The target is the excreted virulence factor EspC (Type VII ESX diderm) from Micromonosporaceae, or possibly one domain of it.

Target sequence: MPGDNEEIRVVLSAFEAEARKWTDLADLMLALRNKSSALGLNPTAFFCGNPGTALALSGAYDGIFDLVNTLLTDAEAEFDQIAGALLIARDLYDGTDRTSASSFVKIYGE

Starting minibinder sequence: MGFALSHEGYRLDIEIEERDGKWVINQYVYRDSDPDEPIVEMREEFDKLTPSTFGMAIAEALQEAERIEQ

Folding the sequences together gives this model.
């Protein structure tokens, strides 16, 4: 049926579209990571009359910088892995349909 | 804890706090051209702060800013 072929193409397209969304998210994480590494983070202002708080804020900034850059790097990797898994699933789905269609044609072909 | 990230003409102010076994993330997106008025305000809670939840929260805030600017 023509509707079955159209449904298959819609499913394959959906896998591709979803994989591109996750790749775009990974690219965003990388862009944010590269910007923060080059320019540093901008800590939110903390107002306190205690000089020790200013020193503690400097130490907190170093910890936050490391945490944020690690989270962004790992998010990029995880989002890329999701995109890759979706493309593998697309290929498996497509291969299953091609194999089934090929087997059917062989039975009736010639 | 609080910090800001810069992206493509936006500033994203992020506040992260662990409270009662949950992580609370508050986000404010500003245009660099209008730093006094946020165009996005988001608050989300998570059971765990993971790279995926952190990355998705940021992406959602920036995507919402882009949607508003259209």
């Amino acid at each position: 049926m023509p509707g079955d072929n159209e449904e298959i193409r819609v499913v394959l397209s959906a896998f591709e579209a979803e994989a591109r969304k996750w790749t775009d998210l990974a690219d965003l994480m990388l862009a944010l990571r590269n910007k923060s590494s080059a320019l540093g983070l901008n800590p939110t202002a903390f107002f306190c009359g205690n000089p020790g708080t200013a020193l503690a804020l400097s130490g907190a900034y170093d910890g936050i910088f490391d945490l944020v850059n690690t989270l962004l790097t790992d998010a990029e990797a995880e989002f890329d892995q999701i995109a890759g898994a979706l493309l593998i699933a697309r290929d498996l789905y497509d291969g299953t349909d091609r194999t089934s269609a090929s087997s059917f044609v062989k039975i009736y072909g010639e | 804890m609080g910090f800001a990230l810069s992206h493509e003409g936006y500033r994203l102010d992020i506040e992260i706090e662990e409270r009662d076994g949950k992580w609370v993330i508050n986000q404010y997106v500003y245009r660099d051209s209008d730093p006094d008025e946020p165009i996005v305000e988001m608050r989300e809670e998570f059971d765990k702060l993971t790279p995926s939840t952190f990355g998705m929260a940021i992406a959602e805030a920036l995507q919402e800013a882009e949607r508003i600017e259209q």

Every structure and every change in binding described here comes from computation, and none has been measured.

What happens with S to E at position 6, in the binder's first strand? The mutant ranks about the same as its parent, the starting design. Serine rests against the target's K35, whereas glutamate only grazes L32, K35 and N42. An acid near a lysine might promise a salt bridge, but none appears, and the parent stays.

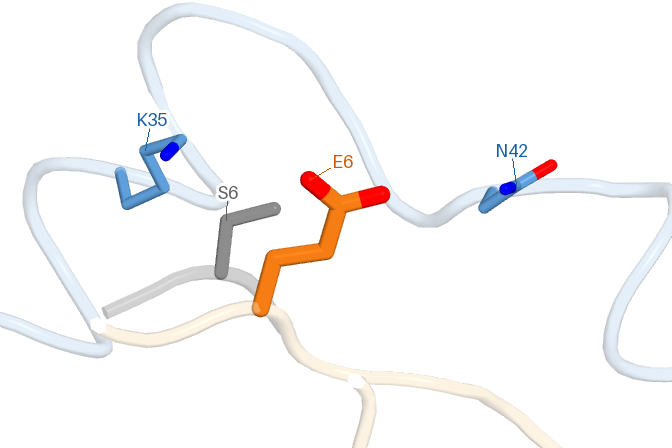
S to E at position 6, with the old side chain in gray, the new one in orange and target residues K35 and N42 in blue. Throughout, dashed lines are the polar contacts of just the one model drawn; the text counts only contacts that most of the models share.

How does the binder take three replacements in its first helix: P to Y at position 51, I to D at 58 and Q to A at 63? It underperforms in silico by a wide margin and cannot be placed reliably on the target. In the parent, P51 nestles among the target's L71, D74, A75 and E78, while I58 skims L32 and L72, and Q63 skims L25. A bulky ring at 51 or a charge beside leucines could each be costly, but this mutant cannot separate them.

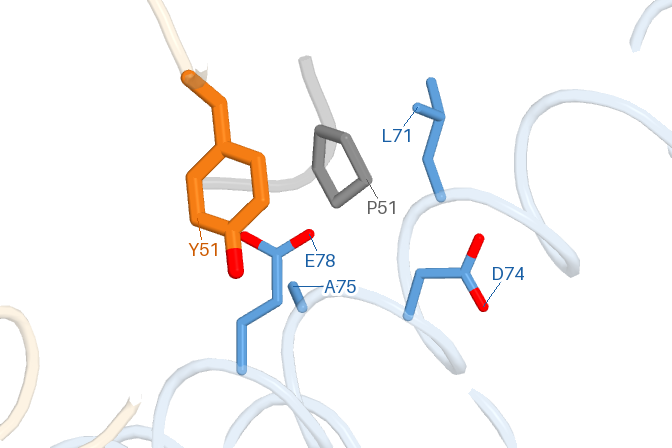
P to Y at position 51, laid onto the parent's pose, with target L71, D74, A75 and E78.

What about F to Y at position 3, L to Y at 49 and M to P at 56? Predicted affinity decreases sharply, and the binding mode becomes uncertain. The parent's F3, in the first strand, lies on target I64 and V68, its loop residue L49 brushes L71, and its helical M56 meets W22 and F79. Proline within a helix removes a backbone hydrogen bond, making it a plausible culprit, though either tyrosine may contribute.

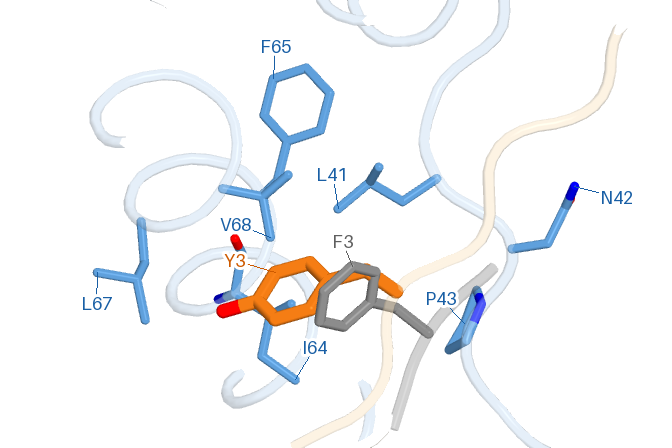
F to Y at position 3, overlaid on the parent's pose, with target L41, N42, P43, I64, F65, L67 and V68.

What does P to W at position 51 do alone? The mutant ranks far worse, with no trustworthy model of the complex. Proline is compact and suits the beginning of a helix, where this one sits against target L71, D74, A75 and E78. Tryptophan probably supplies neither that close fit nor that backbone restraint.

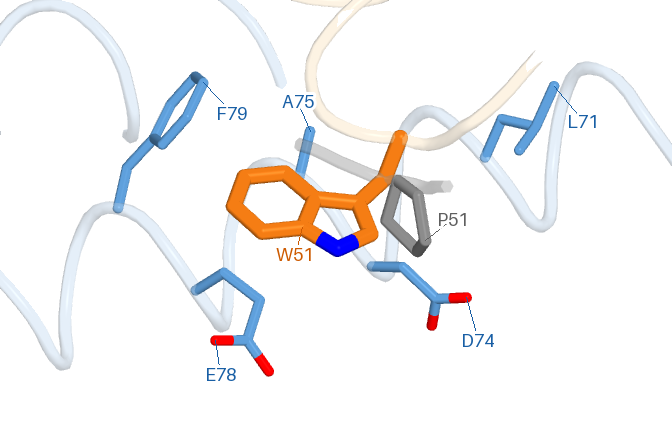
P to W at position 51, with target L71, D74, A75, E78 and F79.

And next door in the helix, S to R at position 52? Predicted affinity is essentially unchanged. Serine's hydrogen bond to target E78 gives way to simple contact between arginine and the same glutamate. Opposite charges bring no evident advantage here, and the parent keeps its serine.

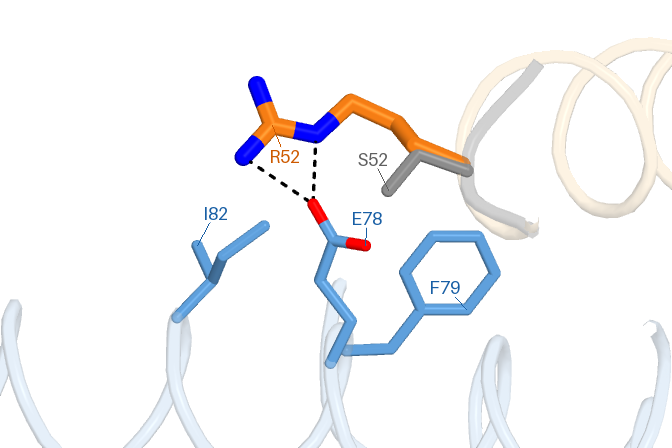
S to R at position 52, with target E78, F79 and I82.

What follows from F to E at position 3? The mutant performs on a par with the parent in silico. The binder shifts, and glutamate lies against target F65 and V68, where phenylalanine met I64 and V68. Binder M1 and L5 gain target A60 and S36 respectively, while A4 loses N42, S6 loses K35 and the hydrogen bond from S52 to E78 disappears. These changes may offset one another, and the aromatic ring seems dispensable. The replacement is not kept.

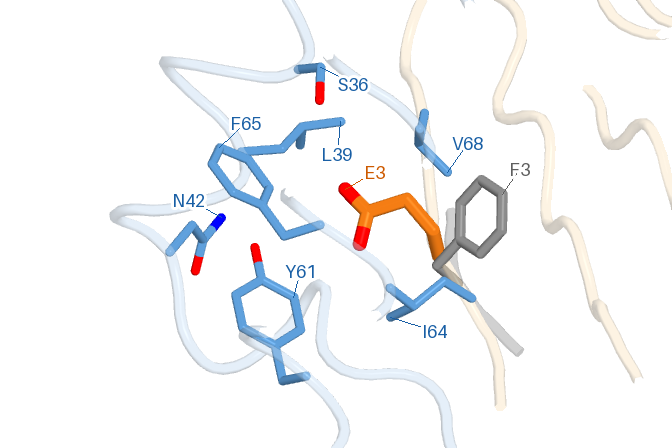
F to E at position 3, with target S36, L39, N42, Y61, I64, F65 and V68.

How does L to F at position 49, in the loop before the helix, compare? The ranking hardly moves. Phenylalanine turns leucine's glancing touch on target L71 into fuller contact, but binder A4 no longer leans on target N42. More hydrophobic contact in one spot need not improve the whole, and the parent stands.

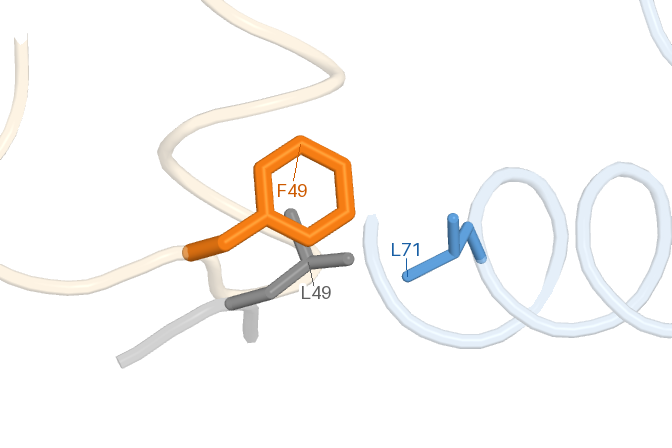
L to F at position 49, with target L71.

What comes of F to V at position 54, in the helix? Predicted affinity is much lower. Phenylalanine spans the target's V68, L71 and L72, whereas valine reaches only L71. The binder moves, bringing its L5 onto target L32 but loosening A4 from N42 and S6 from K35. The ring appears to fill a hydrophobic space that valine leaves partly empty, and valine is also less comfortable in a helix.

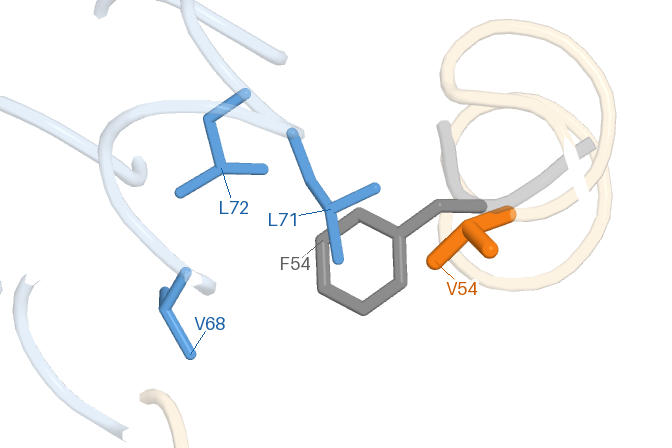
F to V at position 54, with target V68, L71 and L72.

And the same exchange in the strand, F to V at position 3? This mutant outperforms the parent in silico and takes its place. Valine retains target I64 and V68 and adds F65. As the binder resettles, its L5 gains target L32 and S36, and its I16 gains L67, at the cost of the S6 contact with K35 and the S52 hydrogen bond to E78. Glutamate here also shifted the binder, without benefit, so the gain may need a side chain that is compact, nonpolar and suited to a strand.

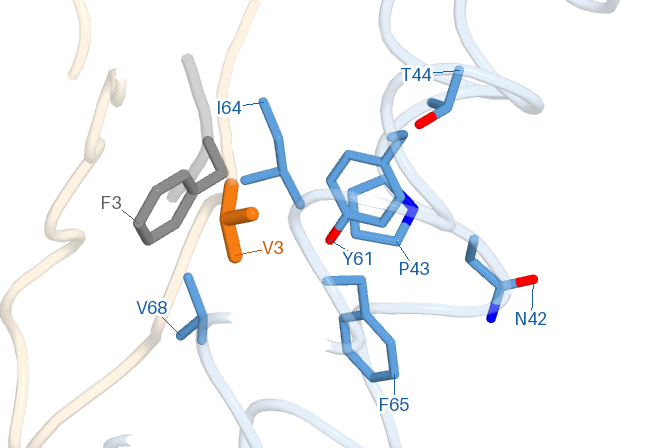
F to V at position 3, with target N42, P43, T44, Y61, I64, F65 and V68.

What do A to F at position 4, P to N at 51 and G to V at 55 do together? Predicted affinity falls steeply, and no dependable placement emerges. The parent's A4, in the strand, just reaches target L39, and its helical G55 lightly touches M29, A75 and F79. Enlarging these small residues might cause crowding, but P51's fit against the target helix is given up too, so blame cannot be assigned.

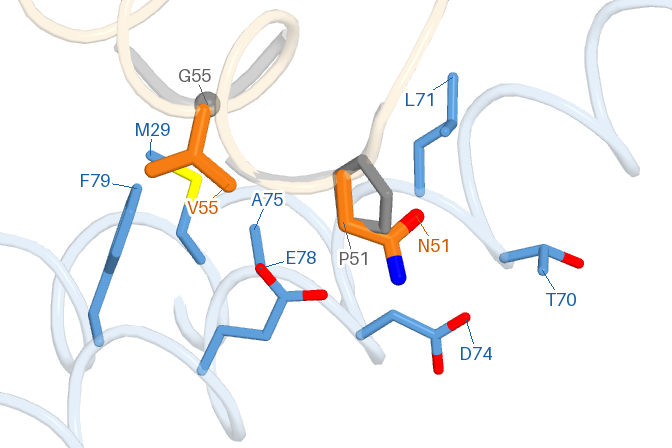
P to N at position 51 and G to V at 55, laid onto the parent's pose, with target M29, T70, L71, D74, A75, E78 and F79.

What if the only replacement is G to N at position 55? The mutant ranks far below the parent, and its position on the target is unresolved. Glycine's faint contacts with target M29, A75 and F79 make it look unimportant. Yet lacking a side chain may be what lets the helix approach closely, and asparagine would push a polar group into that nonpolar space.

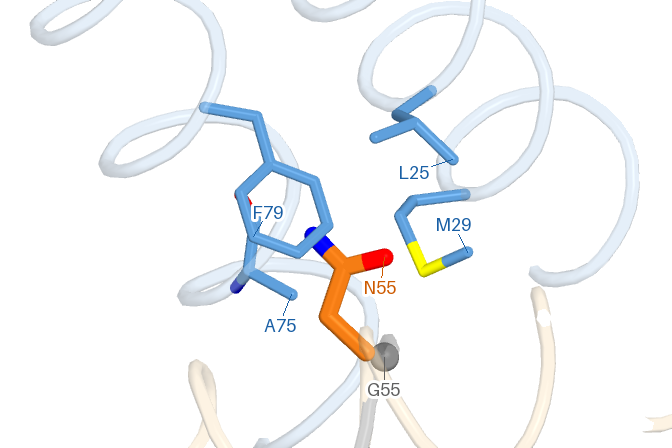
G to N at position 55, overlaid on the parent's pose, with target L25, M29, A75 and F79.

How do V to A at position 3, P to L at 51 and G to H at 55 fare? Together they underperform heavily in silico, again leaving the complex uncertain. Alanine offers less than valine to target I64, F65 and V68, leucine removes the proline beside A75, and histidine is bulky where glycine faces M29 and F79. The result fits a need for little bulk at 55, without isolating it.

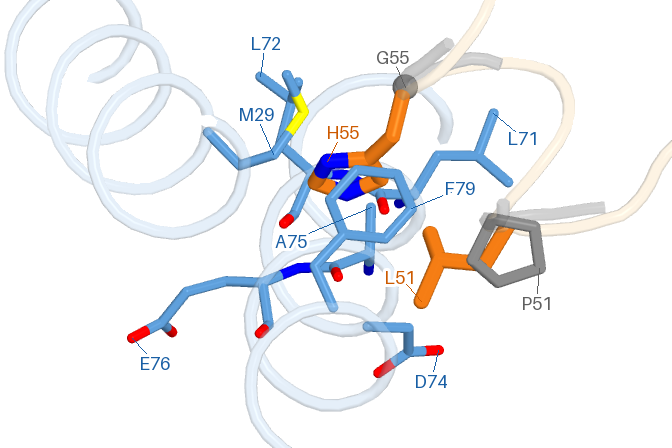
P to L at position 51 and G to H at 55, laid onto the parent's pose, with target M29, L71, L72, D74, A75, E76 and F79.

What is the effect of P to K at position 51? Predicted affinity decreases greatly. Lysine keeps contact with target D74, A75 and E78 but loses L71, and binder I16 comes away from target L67. Although a positive charge looks suited to those acids, proline's shape and rigidity seem to matter more.

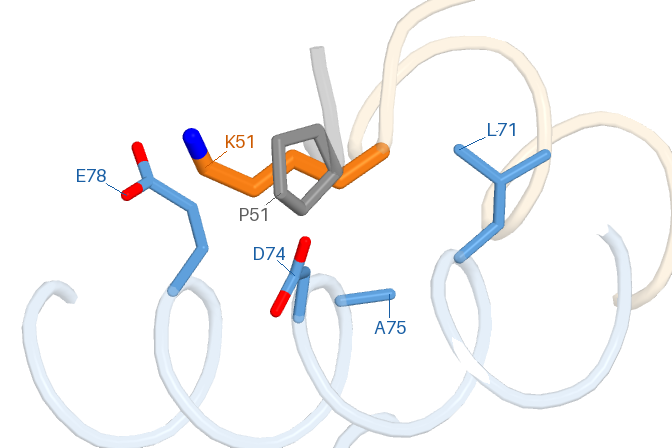
P to K at position 51, with target L71, D74, A75 and E78.

Further along the helix, what does A to P at position 59 bring? The mutant ranks worse. Alanine only brushes target L25 and L28, while proline presses against both and against M29. Binder I58 also gains target L32 as binder L62 loses it. The added contacts do not explain the decline, which may instead reflect the strain of a proline in mid-helix.

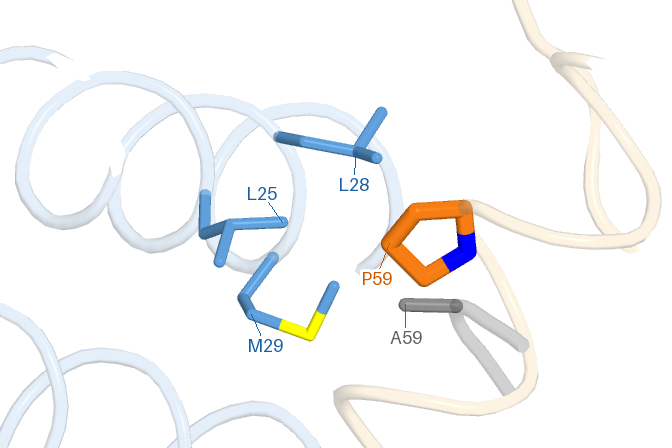
A to P at position 59, with target L25, L28 and M29.

What about I to V at position 16, in the second strand? Predicted affinity stays about level. Isoleucine rests on target L67, whereas the shorter valine merely skims I64, L67 and V68. Binder W23 now meets L67, perhaps making up the difference, and the parent is retained.

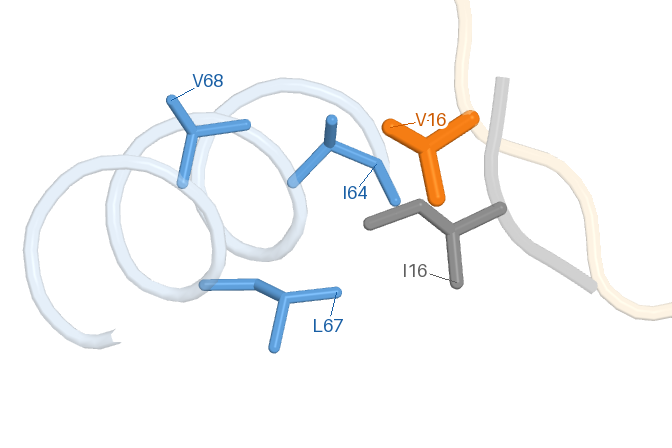
I to V at position 16, with target I64, L67 and V68.

How does the binder respond to M to S at position 1, S to E at 6 and M to L at 56? Predicted affinity is higher, and this mutant becomes the parent. At the binder's N-terminus, serine contacts target I64 where methionine contacted L57. Glutamate at 6 settles against L39, which serine only grazed along with L32 and K35. Leucine at 56 keeps methionine's partners, W22 and F79, with a less flexible side chain that may suit those rings. No single replacement can take the credit, and the glutamate alone made little difference in the starting design.

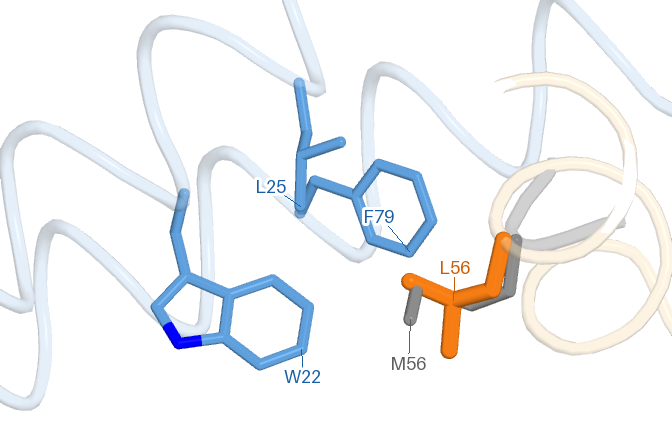
M to L at position 56, with target W22, L25 and F79.

What happens with E to Q at position 6, P to L at 51 and L to V at 56? The mutant ranks much worse, and the prediction cannot settle on a binding mode. Glutamine neutralizes the residue lying on target L39, and valine shortens the one reaching W22 and F79. Losing the proline beside target L71 and A75 is a likely contributor, given the single replacements there, but the effects are entangled.

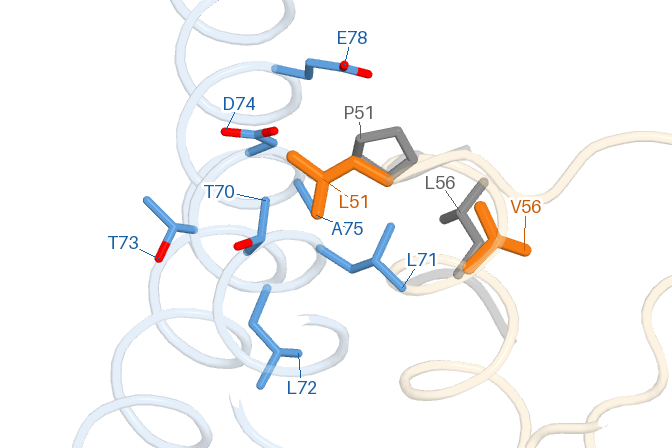
P to L at position 51 and L to V at 56, overlaid on the parent's pose, with target T70, L71, L72, T73, D74, A75 and E78.

And P to E at position 51, L to A at 56 and L to I at 62, all in the helix? Predicted affinity is lower. Glutamate touches target D74 and A75, gives up L71 and brings its negative charge close to D74 and E78. Alanine loses W22 and hardly reaches F79, while isoleucine holds L28 but loses L32. Repulsion and thinner hydrophobic contact could both contribute, and the parent stays.

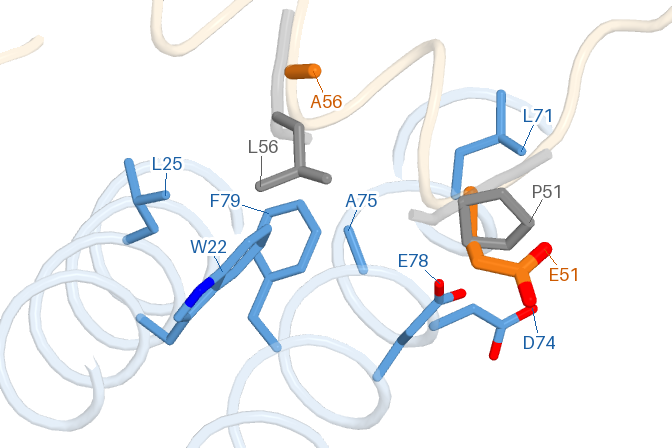
P to E at position 51 and L to A at 56, with target W22, L25, L71, D74, A75, E78 and F79.

The best design overall therefore carries M to S at position 1, F to V at 3, S to E at 6 and M to L at 56. It ranks better than the start, and its interface is predicted with confidence.

Its sequence is: SGVALEHEGYRLDIEIEERDGKWVINQYVYRDSDPDEPIVEMREEFDKLTPSTFGLAIAEALQEAERIEQ

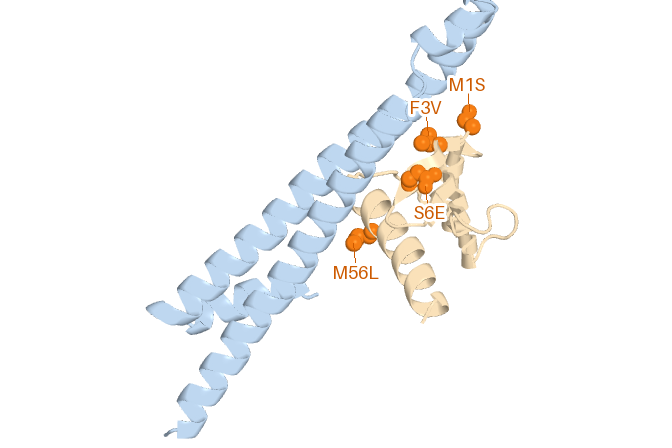
The whole final complex, with the target in pale blue, the binder in pale orange and the side chains that differ from the start as orange spheres.

So what does this target want? The predictions favor a binder that covers its largely hydrophobic helical face with side chains of carefully matched size. On the binder's helix, that means proline at 51 against target L71, D74, A75 and E78, a large hydrophobic ring at 54 over V68, L71 and L72, and glycine at 55. Leucine or methionine at 56 serves W22 and F79, and leucine at 62 covers L28 and L32. On the strand, valine is favored at 3 against target I64, F65 and V68, with binder L5 and H7 extending the contact to L28, L32 and S36.

The predictions tolerate the single replacements tried at binder positions 6, 16, 49 and 52, and show no reward for simply setting an opposite charge near the target's K35 or E78. They argue against replacing P51, shrinking F54, adding bulk at 55 and putting proline in the middle of the helix.